Interviewer: What chemical problem does this site on the phage major tail protein TP901-1 pose?

Designer: It offers a strand whose backbone can take hydrogen-bond partners, with hydrophobic and polar side chains mixed along and around it. A binder has to cover the greasy surface while satisfying the polar groups it takes out of water. The structures and binding effects discussed here are all computed, and only experiments could confirm them.

Interviewer: The target sequence is: MPTFVHGKSTDFSIDDTAGTPRNISNTLTSVDFPSTIDTAETTAFGASAKSYIVGLEDATFSVSGIWDATVDGYITGGAEPASRSFIYGPAGSTASNIKYTGECIVTSFSISNPVGDVVTFSLDLQVTGAVTRTTY

The starting minibinder, 91 residues long, is: SNFLEAFKSSFSNKAIQRVFKDALEEIIKAYKKKSFKDVAELGDVEVVSKKTGAKVKVKDGVFTIKYKLMQVEFSPENADALLEMLKEMLQ

The predicted pose of the binder on its target:
């Protein structure tokens, strides 16, 4: 079971099916923010994070972790909304840390247990509309 | 067990559960095997359900069912347990 082991950990929140923001970071093992956005941040030193890209369909998240019944209820426990708000803190949610916020659409949900020990889940998200870069 | 609990929670809709049940039955029937282990021993194989369009794939001995935006990956042993559970639940 993954646990936090040092002072900085990725923070990720997403709306549940009722539109309530839920922090799911404790179950996650990976949050990948799309290579298009990640590449722009690496080469443009955060310039793309300050620019609002309306209708940018290249921005996605790949989120995975250990399956947990409470988090599963947030993702699958009701009718899928038209979009979900997200908050992504790559360095954690301490005040003044960078966060990315926006709206997303679930494009894939998976559970996996190929070898019998731990059930994992993964969630693919398509960002819709602008991504706002600010701070906690 | 843990996989079956996760499946029931994540895929609680009966119509969806029937899609998964039918997909499991179709790959067994398509290759005329008695068990999912025997299907997995054929190597990398794939069936697309004529009823639903669900895709059942075996790669490296691991089963995957994909239907719409949902995907489930599991072992042959879990495939047997899953089918048995779905038969019971959908009576």

How do they meet?

Designer: Binder residues Leu69, Gln71 and Glu73 pair backbone to backbone with the target strand from Phe109 to Asn113. Alongside, the binder's first helix lies against target Trp67, Asp72 and Val119.

Interviewer: What happens with methionine in place of Ala6, in that helix?

Designer: It is predicted to destabilize the complex severely. Ala6 rests against target Trp67 and Val119, and the mutant has no reliable bound arrangement. There is probably too little room for a long side chain.

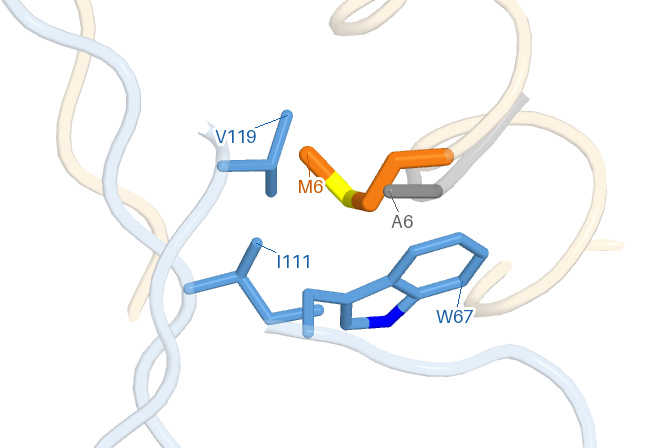
Methionine (orange) in place of Ala6 (gray), with target Trp67, Ile111 and Val119 in blue. The close-ups each come from a single predicted structure, whose polar contacts are dashed; a bond that most other predictions lack is treated as absent in the text.

Interviewer: And methionine in place of Phe3, a turn earlier?

Designer: Computed binding goes down. Phe3 lies against target Asn113, and methionine also reaches Ile111 and Val119, but binder Ser10 and Phe11 lose their packing against target Phe109. The local gain may come at the cost of how the helix sits.

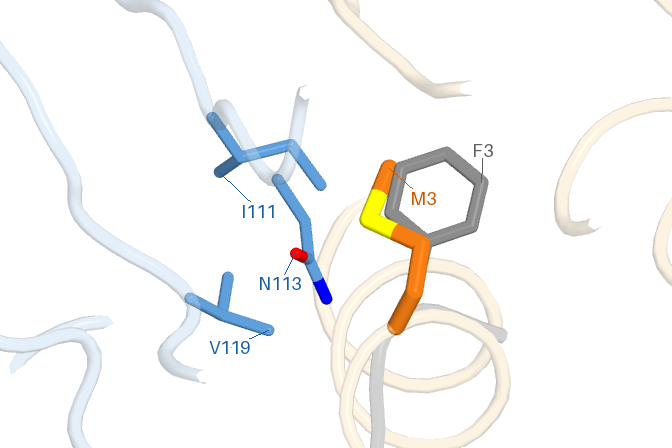
Methionine in place of Phe3, beside target Ile111, Asn113 and Val119.

Interviewer: What about tyrosine in place of Leu69, in the loop before the binder's fourth strand?

Designer: Predicted affinity is higher, and this mutant becomes the working design. Leucine touches target Thr107, whereas tyrosine lies against Val106, Ser108 and Phe109 and keeps the backbone hydrogen bond to Phe109. The broad ring plausibly covers this end of the target strand better.

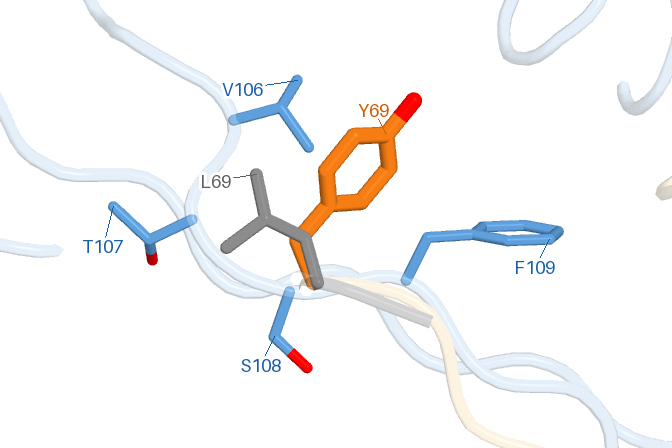
Tyrosine in place of Leu69, with target Val106, Thr107, Ser108 and Phe109.

Interviewer: Suppose we have asparagine in place of Ser10, in the first helix, and valine in place of Phe74, in the fourth strand?

Designer: The pair is predicted to be strongly deleterious. Ser10 hydrogen-bonds to target Trp67 and Asp72 and sits against Phe109, while Phe74 only grazes target Asn113 and Pro114. The mutant cannot be placed with confidence, and neither mutation can be blamed alone.

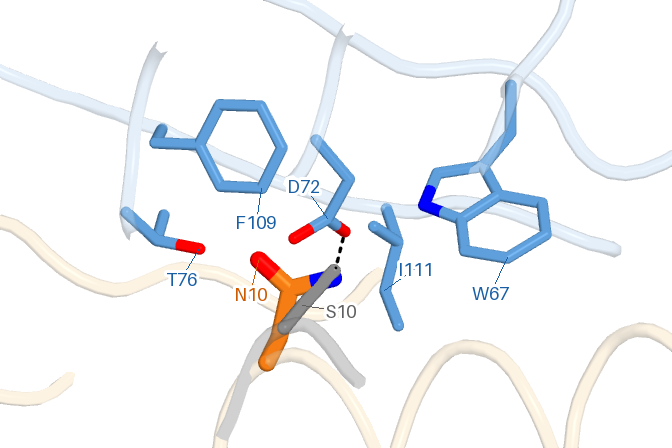
Asparagine in place of Ser10, among target Trp67, Asp72 and Phe109.

Interviewer: How about alanine in place of Ser10, with tyrosine in place of Phe11 in the following loop?

Designer: Predicted binding is greatly reduced, and no dependable complex emerges. Alanine removes the serine hydroxyl, while tyrosine adds a hydroxyl to the ring that meets target Phe109 and Ile111. Lost hydrogen bonding, a polar group on a hydrophobic patch, or both could be responsible.

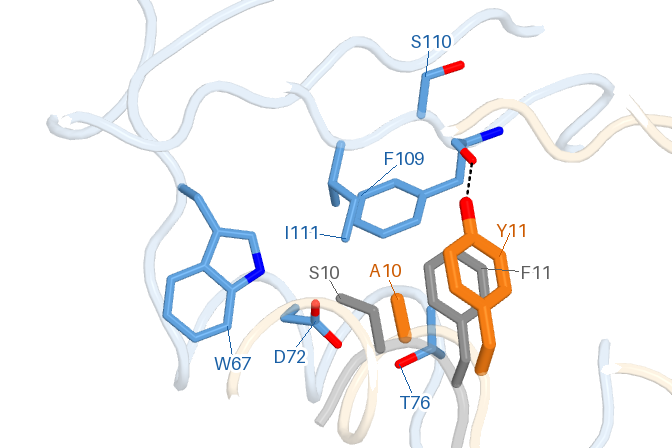
Alanine in place of Ser10 and tyrosine in place of Phe11, near target Trp67, Asp72, Phe109 and Ile111.

Interviewer: And arginine in place of Phe11, with glutamate in place of Gln71 in the fourth strand?

Designer: Computed binding goes down sharply, leaving the binder's position uncertain. Gln71 pairs with the backbone of target Phe109 and Ile111 and leans on Ser110. Glutamate could in principle do likewise, so I suspect the charged arginine at a hydrophobic contact, though the mutations are not separated.

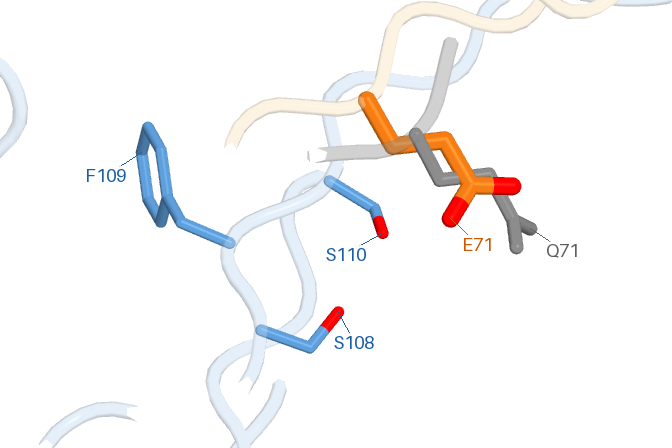
Glutamate in place of Gln71, beside target Ser108, Phe109 and Ser110.

Interviewer: What does tyrosine in place of Ser10 do?

Designer: It is predicted to destabilize the complex greatly, with no trustworthy bound structure. Tyrosine has a hydroxyl too, but on a bulky ring that probably cannot fit where serine meets target Trp67 and Asp72.

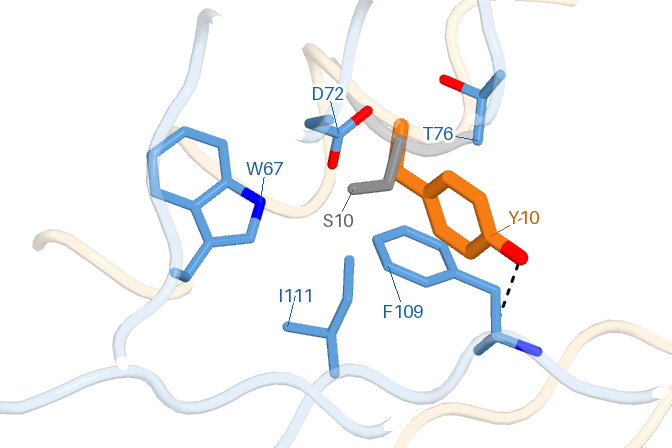
Tyrosine in place of Ser10, with target Trp67, Asp72, Thr76 and Phe109.

Interviewer: What about glutamine in place of Phe7, in the first helix, and histidine in place of Glu73, in the fourth strand?

Designer: Predicted affinity is much lower, and the mutant's contacts are unresolved. Glu73 pairs with the backbone of target Ile111 and Asn113, hydrogen-bonds to Ser112, and touches Ser112 and Pro114. Phe7 merely brushes target Ile111, but it may support the binder's own fold, so either mutation could matter.

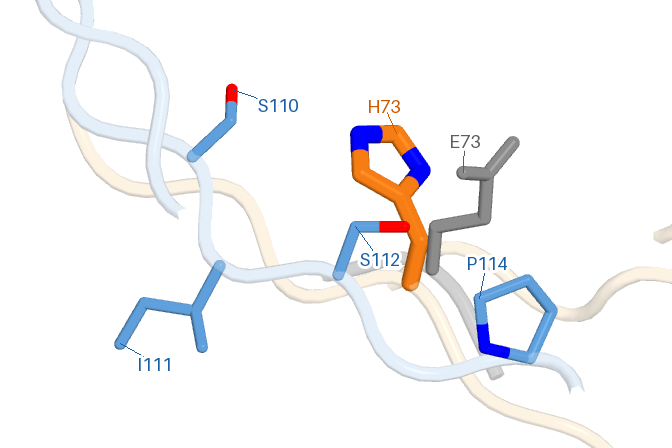
Histidine in place of Glu73, near target Ile111, Ser112 and Pro114.

Interviewer: And tryptophan in place of Phe74?

Designer: That is predicted to be highly deleterious. Either ring only skims target Asn113 and Pro114, but binder Ala6 loses contact with target Val119, and binder Glu73 with target Pro114. The larger ring may disturb the binder's packing, although these contacts hardly explain so large an effect.

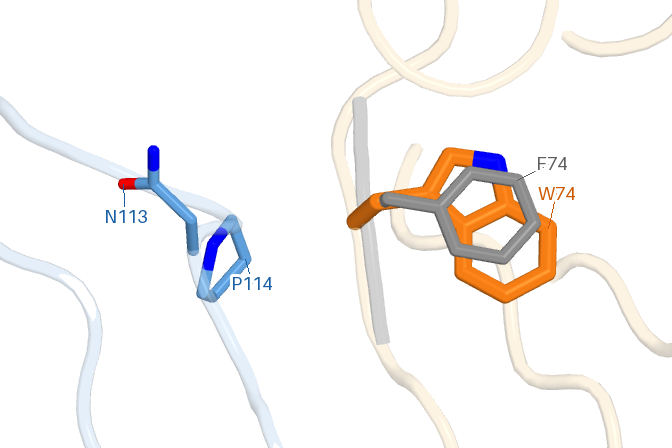
Tryptophan in place of Phe74, beside target Asn113 and Pro114.

Interviewer: What follows from methionine in place of Asn2, early in the first helix, with lysine in place of Gln71?

Designer: Predicted binding is improved, and both join the working design. Asn2 has only a glancing contact with target Val119 at this stage, whereas methionine settles against Trp67 and Val119, a natural match for a nonpolar chain. Lysine keeps glutamine's backbone pairing and contact with target Ser110, while binder Glu73 loses target Pro114. The credit belongs to the pair.

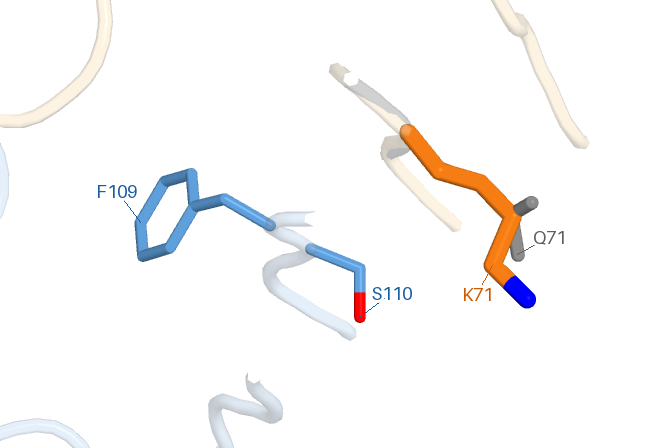
Lysine in place of Gln71, with target Phe109 and Ser110.

Interviewer: How about glutamate in place of Ser10, with leucine in place of Met70 in the fourth strand?

Designer: Computed binding goes down steeply, and no convincing placement remains. Met70 scarcely reaches target Phe109, while Ser10 bonds to target Asp72 through side chain and backbone. Glutamate would bring bulk and negative charge beside that aspartate, a likely problem, though leucine may contribute.

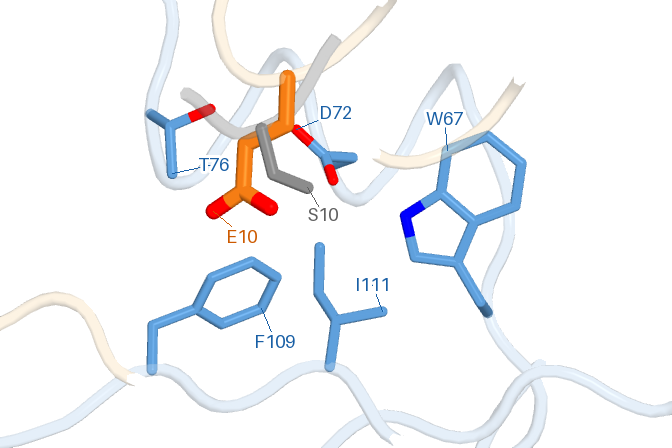
Glutamate in place of Ser10, among target Trp67, Asp72 and Phe109.

Interviewer: And histidine in place of Tyr69, with serine in place of Lys71?

Designer: Together they are predicted to be about neutral, so the working design stays. Position 69 gives up packing against target Val106 and Phe109, and position 71 against Ser110, but the backbone hydrogen bonds persist and binder Glu73 regains target Pro114. The preserved pairing and recovered contact may cushion the losses.

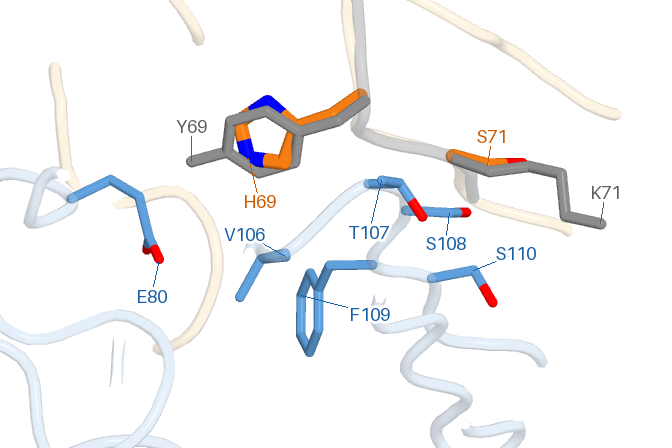
Histidine in place of Tyr69 and serine in place of Lys71, along target Val106 through Ser110.

Interviewer: What about isoleucine in place of Glu73?

Designer: It is predicted to stabilize the complex and is carried forward. Isoleucine keeps the backbone bonds to target Ile111 and Asn113 and still lies against Ser112, though the hydrogen bond to Ser112 goes and binder Ala6 loses target Val119. The contacts don't explain the gain. Perhaps a beta-branched residue, which favors strands, steadies the pairing.

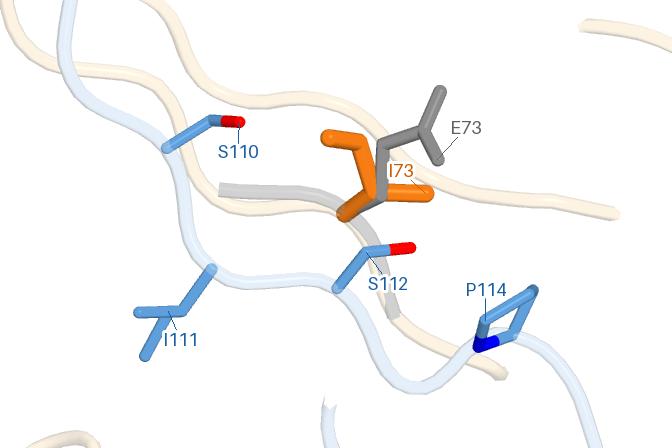
Isoleucine in place of Glu73, near target Ile111, Ser112 and Pro114.

Interviewer: Suppose we have tryptophan in place of Phe3 and alanine in place of Ser10?

Designer: Predicted affinity is far lower. The ring at position 3 trades target Asn113 for Ile111. Alanine retains the backbone bond to target Asp72 and the contact with Phe109, but lacks the side-chain bonds to Trp67 and Asp72. Either change could be costly.

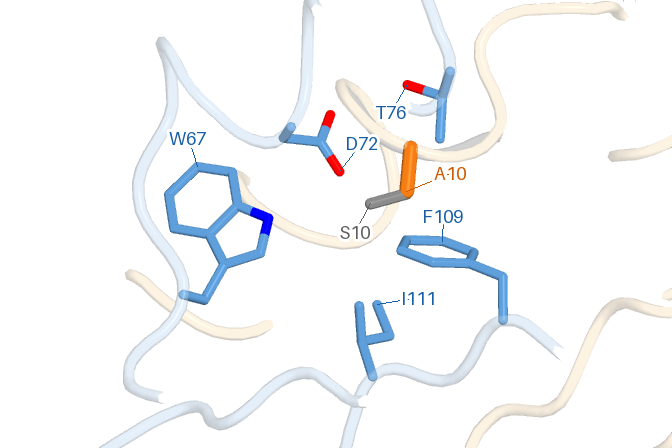
Alanine in place of Ser10, with target Trp67, Asp72, Phe109 and Ile111.

Interviewer: And glycine in place of Met2?

Designer: Predicted binding is essentially unchanged, and the working design keeps methionine. Glycine loses target Trp67 and hardly reaches Val119, so that packing seems to add little here. This cautions against crediting methionine alone for the earlier gain with Lys71.

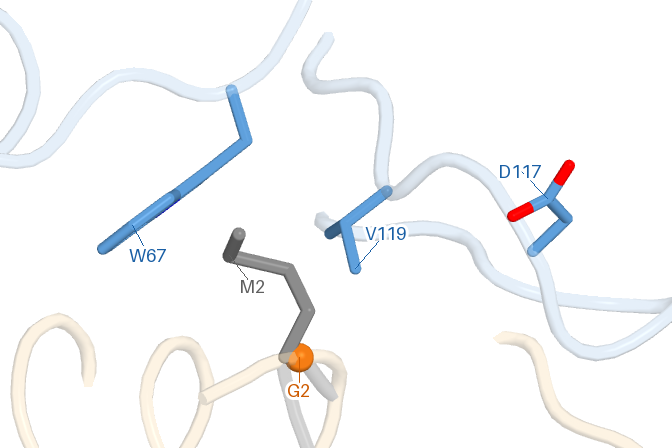
Glycine in place of Met2, near target Trp67, Asp117 and Val119.

Interviewer: What does alanine in place of Ser10 do by itself?

Designer: It is predicted to be strongly deleterious. The backbone bond to target Asp72 and the packing against Phe109 survive, but the hydroxyl's bonds to Trp67 and Asp72 vanish, and binder Tyr69 loses target Val106 and Ser108. Since alanine is smaller than serine, this points to the hydroxyl itself rather than crowding.

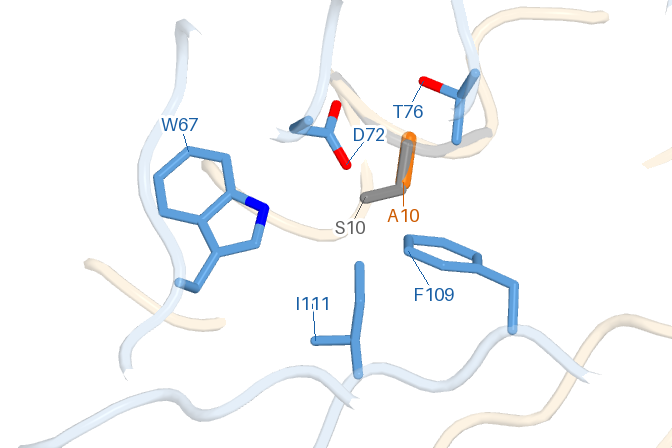
Alanine in place of Ser10, beside target Trp67, Asp72, Thr76 and Phe109.

Interviewer: Which design comes out best overall?

Designer: The one carrying Met2, Tyr69, Lys71 and Ile73. Its predicted binding is greatly improved over the start, and its interface is modelled with confidence. Its sequence is: SMFLEAFKSSFSNKAIQRVFKDALEEIIKAYKKKSFKDVAELGDVEVVSKKTGAKVKVKDGVFTIKYKYMKVIFSPENADALLEMLKEMLQ

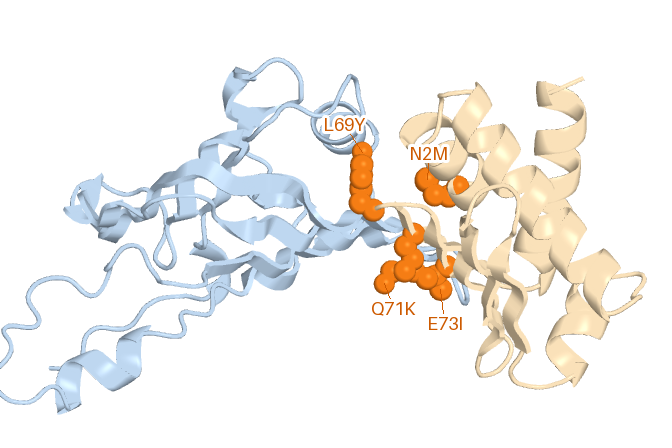
The final complex, with the target in pale blue, the binder in pale orange and the side chains that differ from the start as orange spheres.

Interviewer: So what does this target want from a binder?

Designer: The predictions favor backbone pairing from binder positions 69, 71 and 73 to target Phe109, Ile111 and Asn113. The side chains there have some freedom: tyrosine is preferred to leucine at 69 and isoleucine to glutamate at 73, while histidine at 69 with serine at 71 does about as well as tyrosine with lysine.

The first helix is stricter, apart from tolerant position 2. The predictions favor serine at 10, with its small hydroxyl bonded to target Trp67 and Asp72, along with a small alanine at 6 and phenylalanine at 3. Keeping binder Phe11 against target Phe109 and Ile111 looks prudent, though no mutant isolates it. They disfavor bulk at 6 or 10, removing the hydroxyl at 10, and enlarging binder Phe74 to tryptophan, even though that residue scarcely meets the target.